User: The target is the molybdopterin synthase sulfur carrier subunit: MEVKVSTILDLAQFLGTSELTVSVPAKATVMNVLEAVRELTGRDVREKIIAPETGDLKSFIRVFVEGRDVRFLQGLATPVNPGDTVLILPPAAGG

The starting binder is this nanobody: QVQLQESGGGLVQAGGSLRLSCAASGNISNAYVWGWYRQAPGKEREFVAAITKDGLTVYADSVKGRFTISRDNAKNTVYLQMNSLKPEDTAVYYCASDLSGYWGQGTQVTVSS

Predicted complex (target, then binder):
């Protein structure tokens, strides 16, 4: 199934684009979407947004699935549906 | 290339309202994402709101229910309607989008008690 990924600022520069469409398996999660971004682009956005000590999103990163903040859902395990948009917002203070 | 121009700031009493605008200059395609950020004196720039091409909106917890982001694709413009303003909302407000890699000068919002 296809899922859109949208981002801005430092993450868009890192990915070389502000929007991607990725293919993921049926019953995919946000984590599967991030894996597909790496497979498509060769750039691993997880390095920028996941805290290595916890395996969870960094506290200042916002990730939304169809406008719902995944912090109040299942985090990286939040399911996605065909045609969903996953919006990843970096912290305001870039480099 | 593309320049973003914020406007609509000013001085307002607590409880008041302001509407900010940000327009992209140039003959360009519509933005995929618009965002608003703000920076208070002595603090880091923080996320306020964003709107996607499809009209999905997201907000920082501190502004939910008080601020509304919207966009006019024909004008390549994003808006931020700010209601029930508090002194804590005092900041320079900046827009961001995939159309530009640069911050603008921002627009000052000052909320007095």
């Amino acid at each position: 199934m296809e899922v859109k990924v949208s981002t801005i600022l430092d993450l868009a520069q890192f990915l070389g684009t502000s929007e991607l469409t990725v293919s993921v398996p049926a019953k995919a999660t946000v984590m599967n979407v991030l894996e597909a971004v790496r497979e498509l682009t060769g750039r691993d956005v997880r390095e920028k947004i996941i805290a290595p000590e916890t395996g969870d999103l960094k506290s200042f990163i916002r990730v939304f699935v169809e406008g719902r903040d995944v912090r109040f859902l299942q985090g990286l395990a939040t399911p996605v549906n065909p045609g969903d948009t996953v919006l990843i917002l970096p912290p305001a203070a870039g480099g | 290339q593309v320049q973003l121009q914020e406007s609509g700031g000013g001085l307002v009493q607590a409880g008041g309202s302001l509407r900010l605008s940000c327009a992209a200059s140039g003959n360009i395609s519509n933005a995929y994402v618009w965002g608003w950020y703000r920076q208070a004196p002595g603090k880091e720039r923080e996320f306020v709101a964003a709107i996607t091409k499809d009209g999905l909106t997201v907000y920082a917890d501190s502004v939910k229910g008080r601020f509304t982001i919207s966009r006019d694709n024909a004008k390549n413009t994003v808006y931020l309607q700010m209601n029930s303003l508090k002194p804590e909302d005092t900041a320079v407000y900046y827009c961001a989008s995939d159309l530009s890699g640069y911050w603008g000068q921002g627009t000052q919002v000052t909320v007095s008690s």

Where is the site?

Advisor: On the target, it includes strand residues Ser6, Glu19, Phe64, Thr85, Leu87 and Leu89, with loop residues such as Ile8, Leu9, Ser18, Glu66, Gly67, Arg71 and Ala92. Numbering runs sequentially along each chain, not by an antibody scheme. Every structure and binding verdict here comes from computation, not experiment.

User: Estimate whether L56A, in the binder's CDR2, improves, impairs or maintains binding.

Advisor: It likely impairs predicted binding, so the start remains the incumbent, the best design so far. Neither has a reliable pose, so contacts cannot explain the drop.

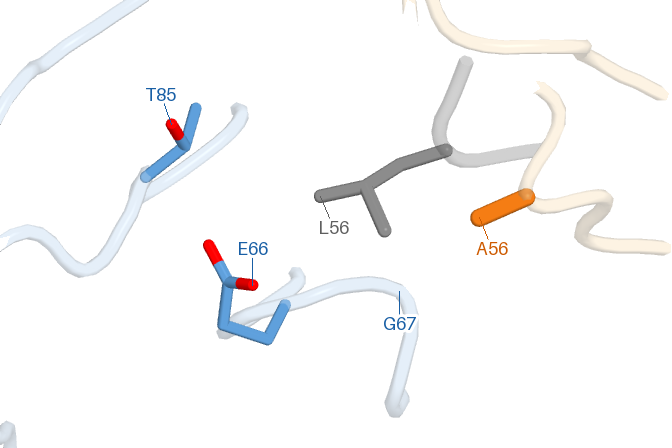
L56A near target Glu66, Gly67 and Thr85, with the old side chain gray, the new one orange and target residues blue. In every panel, a dashed line is a polar contact in that particular model; the text goes by what most predictions agree on, which may be fewer bonds.

User: Would the binder bind better or worse after Y32F, in CDR1?

Advisor: Neither; predicted binding is similar, and the incumbent stays. With or without the ring's hydroxyl, the binder's placement is uncertain.

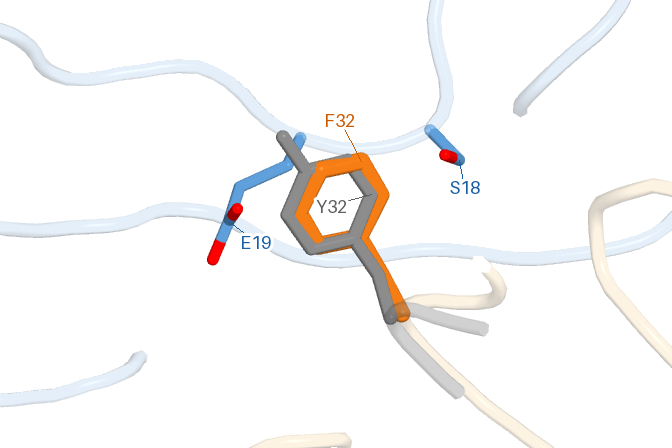
Y32F near target Ser18 and Glu19.

User: Rate Y32K as a modification.

Advisor: Beneficial, the prediction says, and this mutant becomes the incumbent. A credible pose appears, with binder Lys32 against target Glu19. A positive side chain plausibly suits that acidic neighbour better than either aromatic ring.

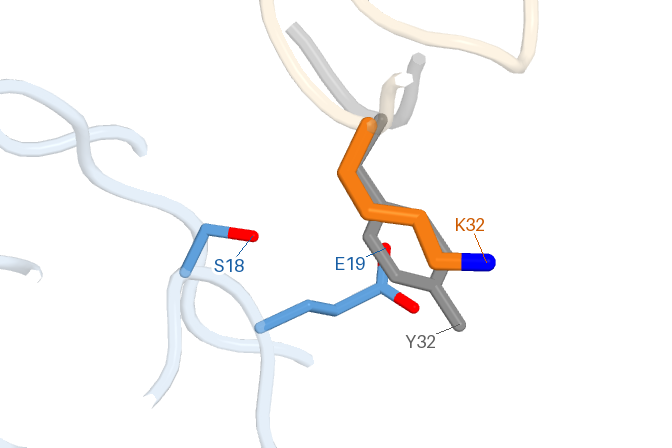
Y32K near target Ser18 and Glu19.

User: How does L56I alter recognition of the target?

Advisor: Predicted recognition improves, and the swap is kept. Binder Leu56 rests against target Glu66, Gly67 and Thr85; isoleucine retains Glu66 and Thr85. Binder Tyr37 also loses a hydrogen bond to the backbone of target Pro90. These losses don't explain the gain, though branching nearer the backbone may fit better.

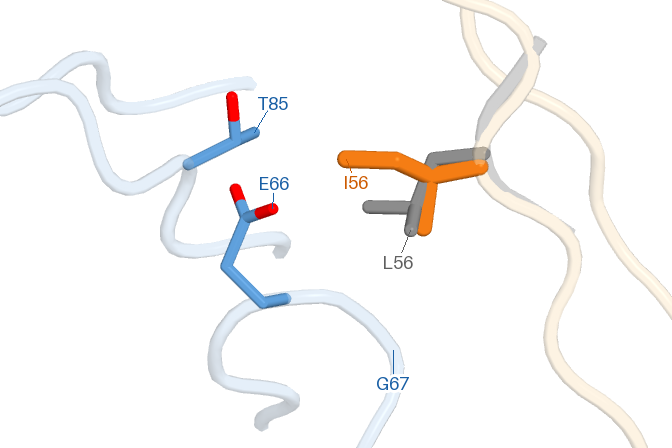
L56I near target Glu66, Gly67 and Thr85.

User: True or false: D54N in CDR2 with A96M in CDR3 would favor binding over the incumbent.

Advisor: True, as modelled, and both carry forward. Binder position 54 trades a salt bridge with target Lys4 for a hydrogen bond to Thr85. Binder Ala96 only grazes target Ile8 and Leu9, whereas the longer methionine settles against Leu9, probably burying more nonpolar surface. This mutant alone cannot divide the credit.

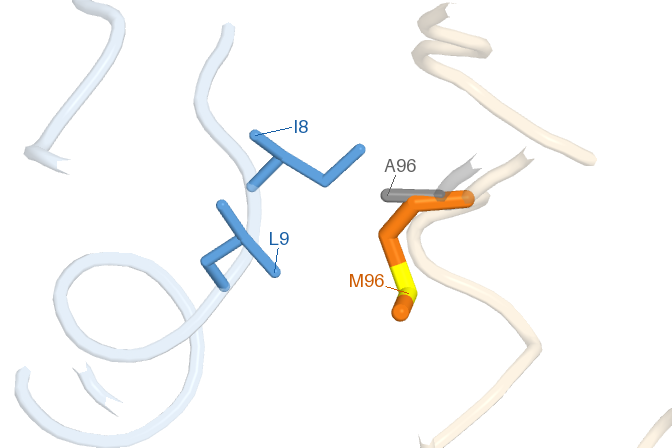
A96M near target Ile8 and Leu9.

User: Estimate the effect of V33I, in CDR1.

Advisor: It likely impairs computed binding, so binder Val33 stays. Both side chains meet target Ser6, Thr7, Ile8 and Leu87. The extra carbon finds no new partner and may crowd a space that valine already fills.

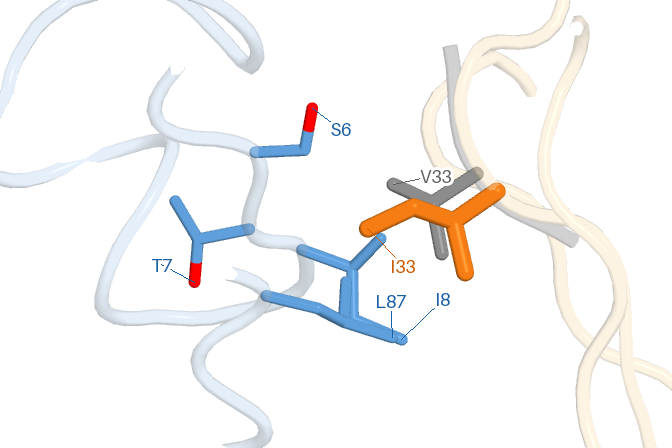
V33I near target Ser6, Thr7, Ile8 and Leu87.

User: Is binding better or worse after I56F?

Advisor: Far worse, by prediction. Binder Ile56 lies against target Glu66 and Thr85, but with phenylalanine no dependable pose remains. The rigid ring may be too bulky for this spot.

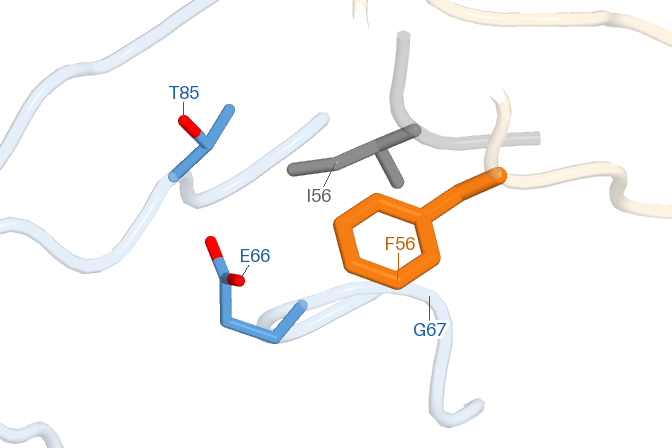
I56F near target Glu66, Gly67 and Thr85.

User: Rate S97L, in CDR3.

Advisor: Most likely very harmful to predicted binding. Binder Ser97 just brushes target Ile8, and the leucine mutant cannot be placed reliably. Despite the hydrophobic neighbour, there may be no room for a larger side chain, and serine stays.

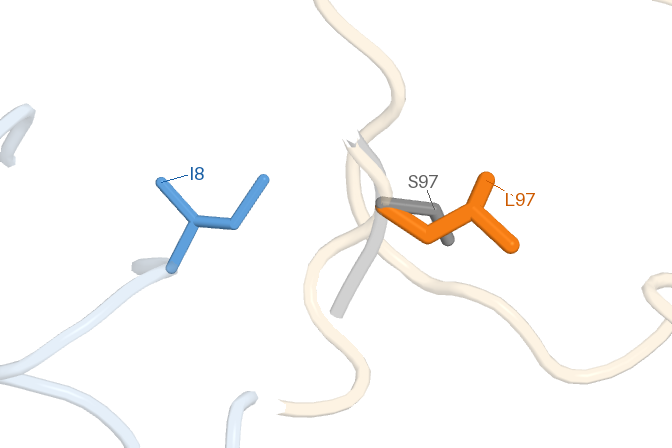
S97L laid onto the earlier design's pose, near target Ile8.

User: How do K32N and, in CDR3, D98V together alter recognition?

Advisor: Modelled recognition worsens sharply, and neither is kept. In the incumbent, Lys32 contacts target Ser18 and Glu19, while binder Asp98 sits against Ser18 and hydrogen-bonds to it. The mutant has no convincing pose. It loses both charges, and valine's side chain cannot hydrogen-bond, so either swap could be responsible.

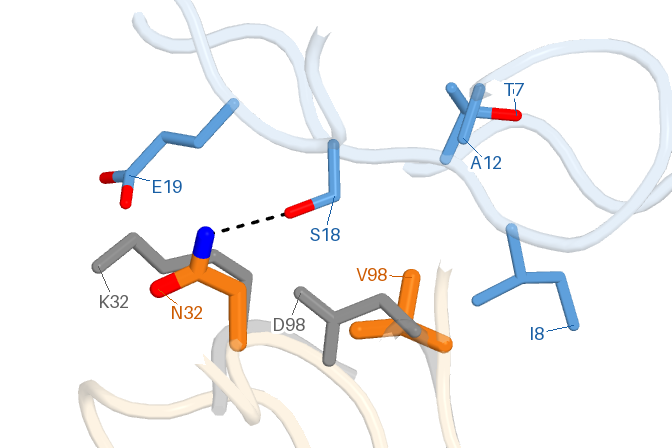
K32N and D98V with target Thr7, Ile8, Ala12, Ser18 and Glu19.

User: True or false: T57S in CDR2 with D98S would favor binding.

Advisor: False; the pair is predicted to disfavor it strongly. Binder position 57 loses its faint touch on target Gly67. Binder Ser98 lies against target Ile8, without aspartate's hydrogen bond to Ser18. A new salt bridge from binder Lys32 to target Glu19 does not compensate. The lost hydrogen bond is a plausible cause, but is not isolated.

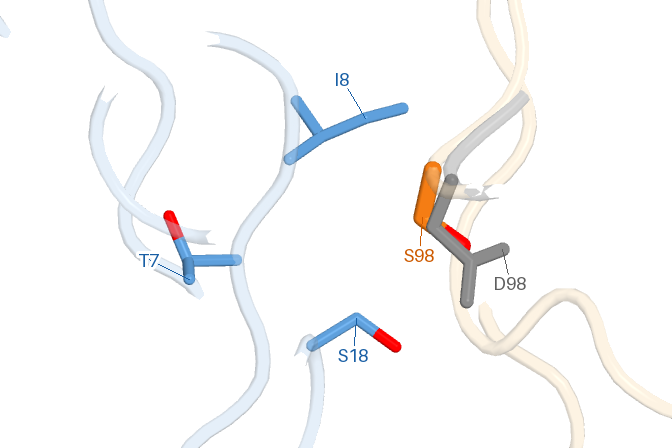
D98S near target Thr7, Ile8 and Ser18.

User: Estimate what M96A does to binding.

Advisor: It is expected to impair it. Methionine's contact with target Leu9 shrinks to alanine's glancing touch on Ile8 and Leu9. Because binder Asn54 is unchanged, this reversal shows that Met96 contributes in its own right, and it stays.

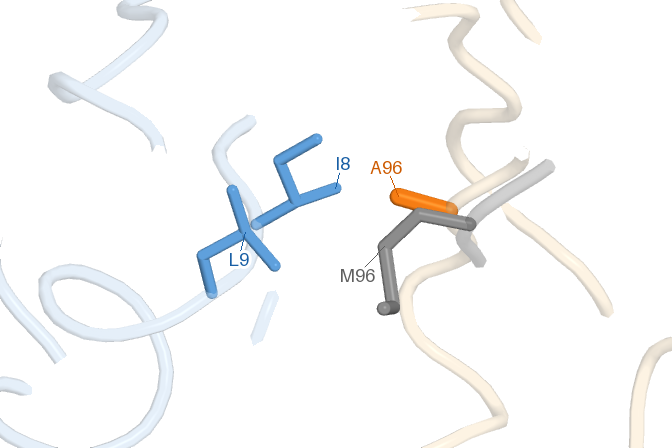
M96A near target Ile8 and Leu9.

User: Would the binder do better or worse with D98Y alone?

Advisor: Much worse, according to the prediction. Binder Asp98 hydrogen-bonds to target Ser18, while tyrosine leaves the pose unresolved. Together with the valine and serine mutants, this suggests the position wants a short, acidic hydrogen-bond acceptor.

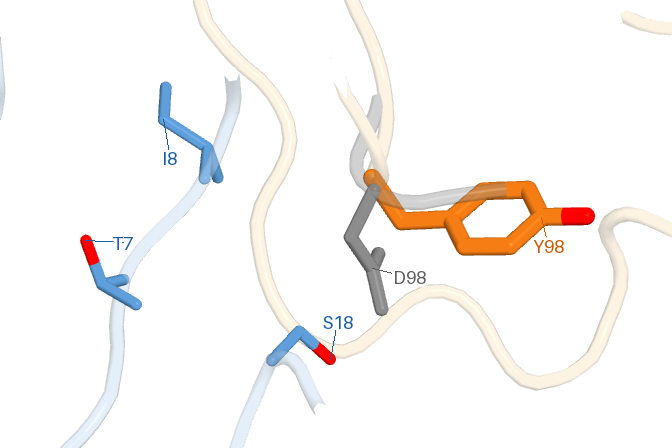
D98Y near target Thr7, Ile8 and Ser18.

User: Rate I56Q.

Advisor: Very harmful to computed binding, most likely. Isoleucine's fit against target Glu66 and Thr85 gives way to an uncertain pose. Those neighbours are polar, but they also offer carbon surfaces. A medium-sized aliphatic residue seems to suit them better than glutamine, alanine or phenylalanine.

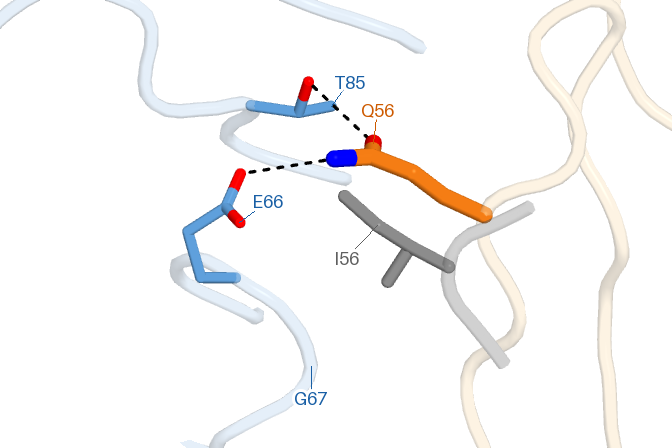
I56Q near target Glu66, Gly67 and Thr85.

User: How does T52L, in CDR2, alter recognition?

Advisor: Recognition improves in the model, making this mutant the incumbent. Both residues contact target Leu87. The partner is unchanged, but a larger, wholly nonpolar side chain probably matches it better than threonine with its hydroxyl.

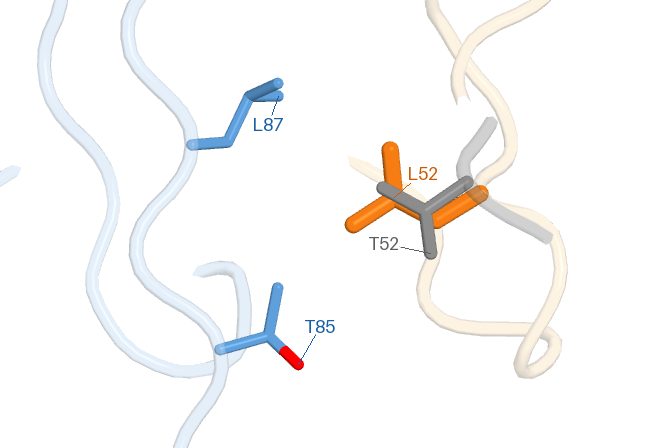
T52L near target Thr85 and Leu87.

User: True or false: K53R with T57V, both in CDR2, would favor binding.

Advisor: False; they are expected to disfavor it, and both are dropped. Neither lysine nor arginine at binder position 53 holds a steady target contact, and valine skims target Gly67 just as threonine does. The contacts leave this result unexplained.

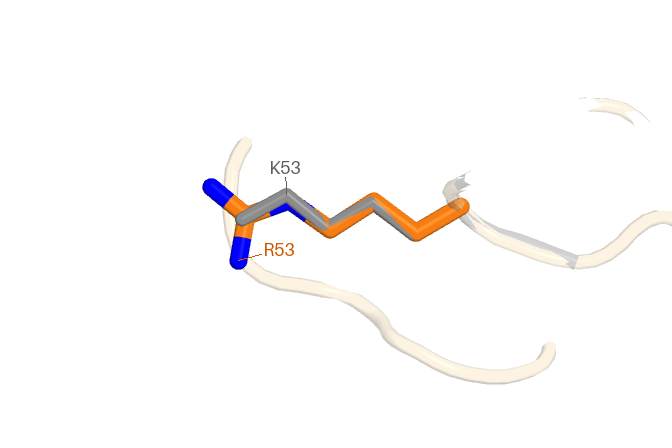
K53R, with no target residue close enough to draw.

User: Estimate the effect of V58R, also in CDR2.

Advisor: It likely impairs predicted binding severely. Binder Val58 nestles against target Phe64, Gly67 and Leu87, while the arginine mutant has no trustworthy pose. A long, charged side chain presumably fits poorly on this hydrophobic patch.

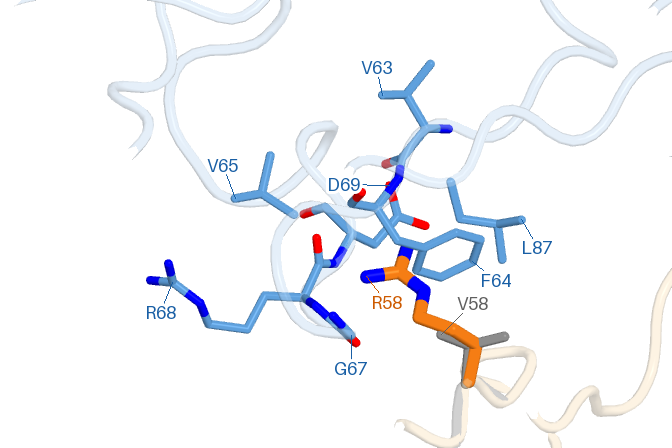
V58R laid onto the earlier design's pose, with target residues including Phe64, Gly67 and Leu87.

User: Would binding be better or worse after N30S, in CDR1, with K53R?

Advisor: Worse, the prediction suggests, so the incumbent stands. Binder position 30 has no lasting target contact either way. Unlike lysine, binder Arg53 here forms a salt bridge with target Glu19, but it also approaches the target's positive Lys4. Repulsion might offset the bridge, although the other Arg53 mutant falls behind without either contact, and neither isolates the swap.

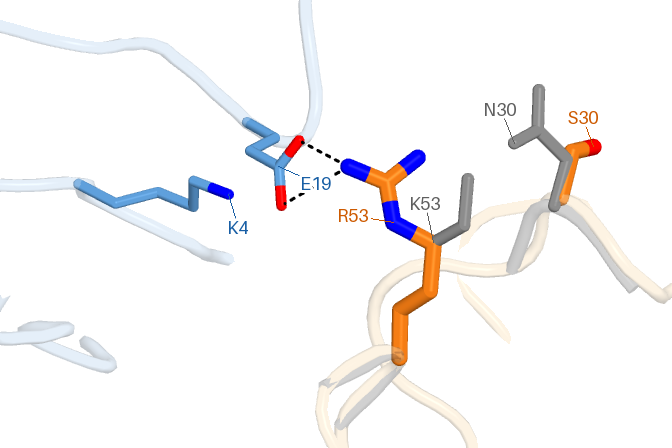
N30S and K53R with target Lys4 and Glu19.

User: Which design comes out best overall?

Advisor: The one carrying Y32K, T52L, D54N, L56I and A96M: QVQLQESGGGLVQAGGSLRLSCAASGNISNAKVWGWYRQAPGKEREFVAAILKNGITVYADSVKGRFTISRDNAKNTVYLQMNSLKPEDTAVYYCMSDLSGYWGQGTQVTVSS

It is predicted to bind far better than the start, with a confidently modelled interface.

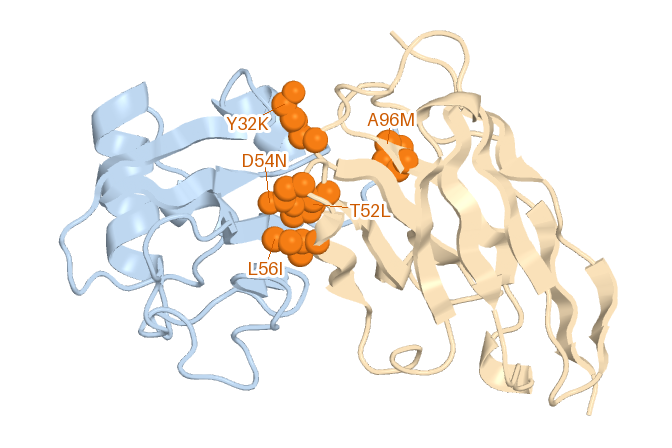
The whole final complex, with the target pale blue, the binder pale orange and side chains that differ from the start as orange spheres.

User: What does this target want from a binder?

Advisor: The predictions favor a closely fitted hydrophobic centre. Binder Val33, Leu52 and Val58 gather on target Leu87, binder Met96 covers target Ile8 and Leu9, and binder Ile56 sets a branched aliphatic chain against target Glu66.

The framework contributes contacts that no swap tests: its Tyr37 and Trp103 meet target Leu9 and Ala92, its Arg45 meets Ala92, and its Phe47 meets Leu89. Binder Asp61 forms a salt bridge with target Arg71, though close to the target's like-charged Asp69.

Among polar contacts, the predictions favor a positive binder Lys32 beside target Glu19 and a short, acidic binder Asp98 bonding to target Ser18. Binder Asn54 hydrogen-bonds to target Thr85, but its separate value is unknown.

They disfavor extra bulk at binder positions 33 and 97, a tiny, aromatic or polar residue at 56, arginine at 58, alanine at 96, and replacing Asp98. A new salt bridge does not guarantee better predicted binding.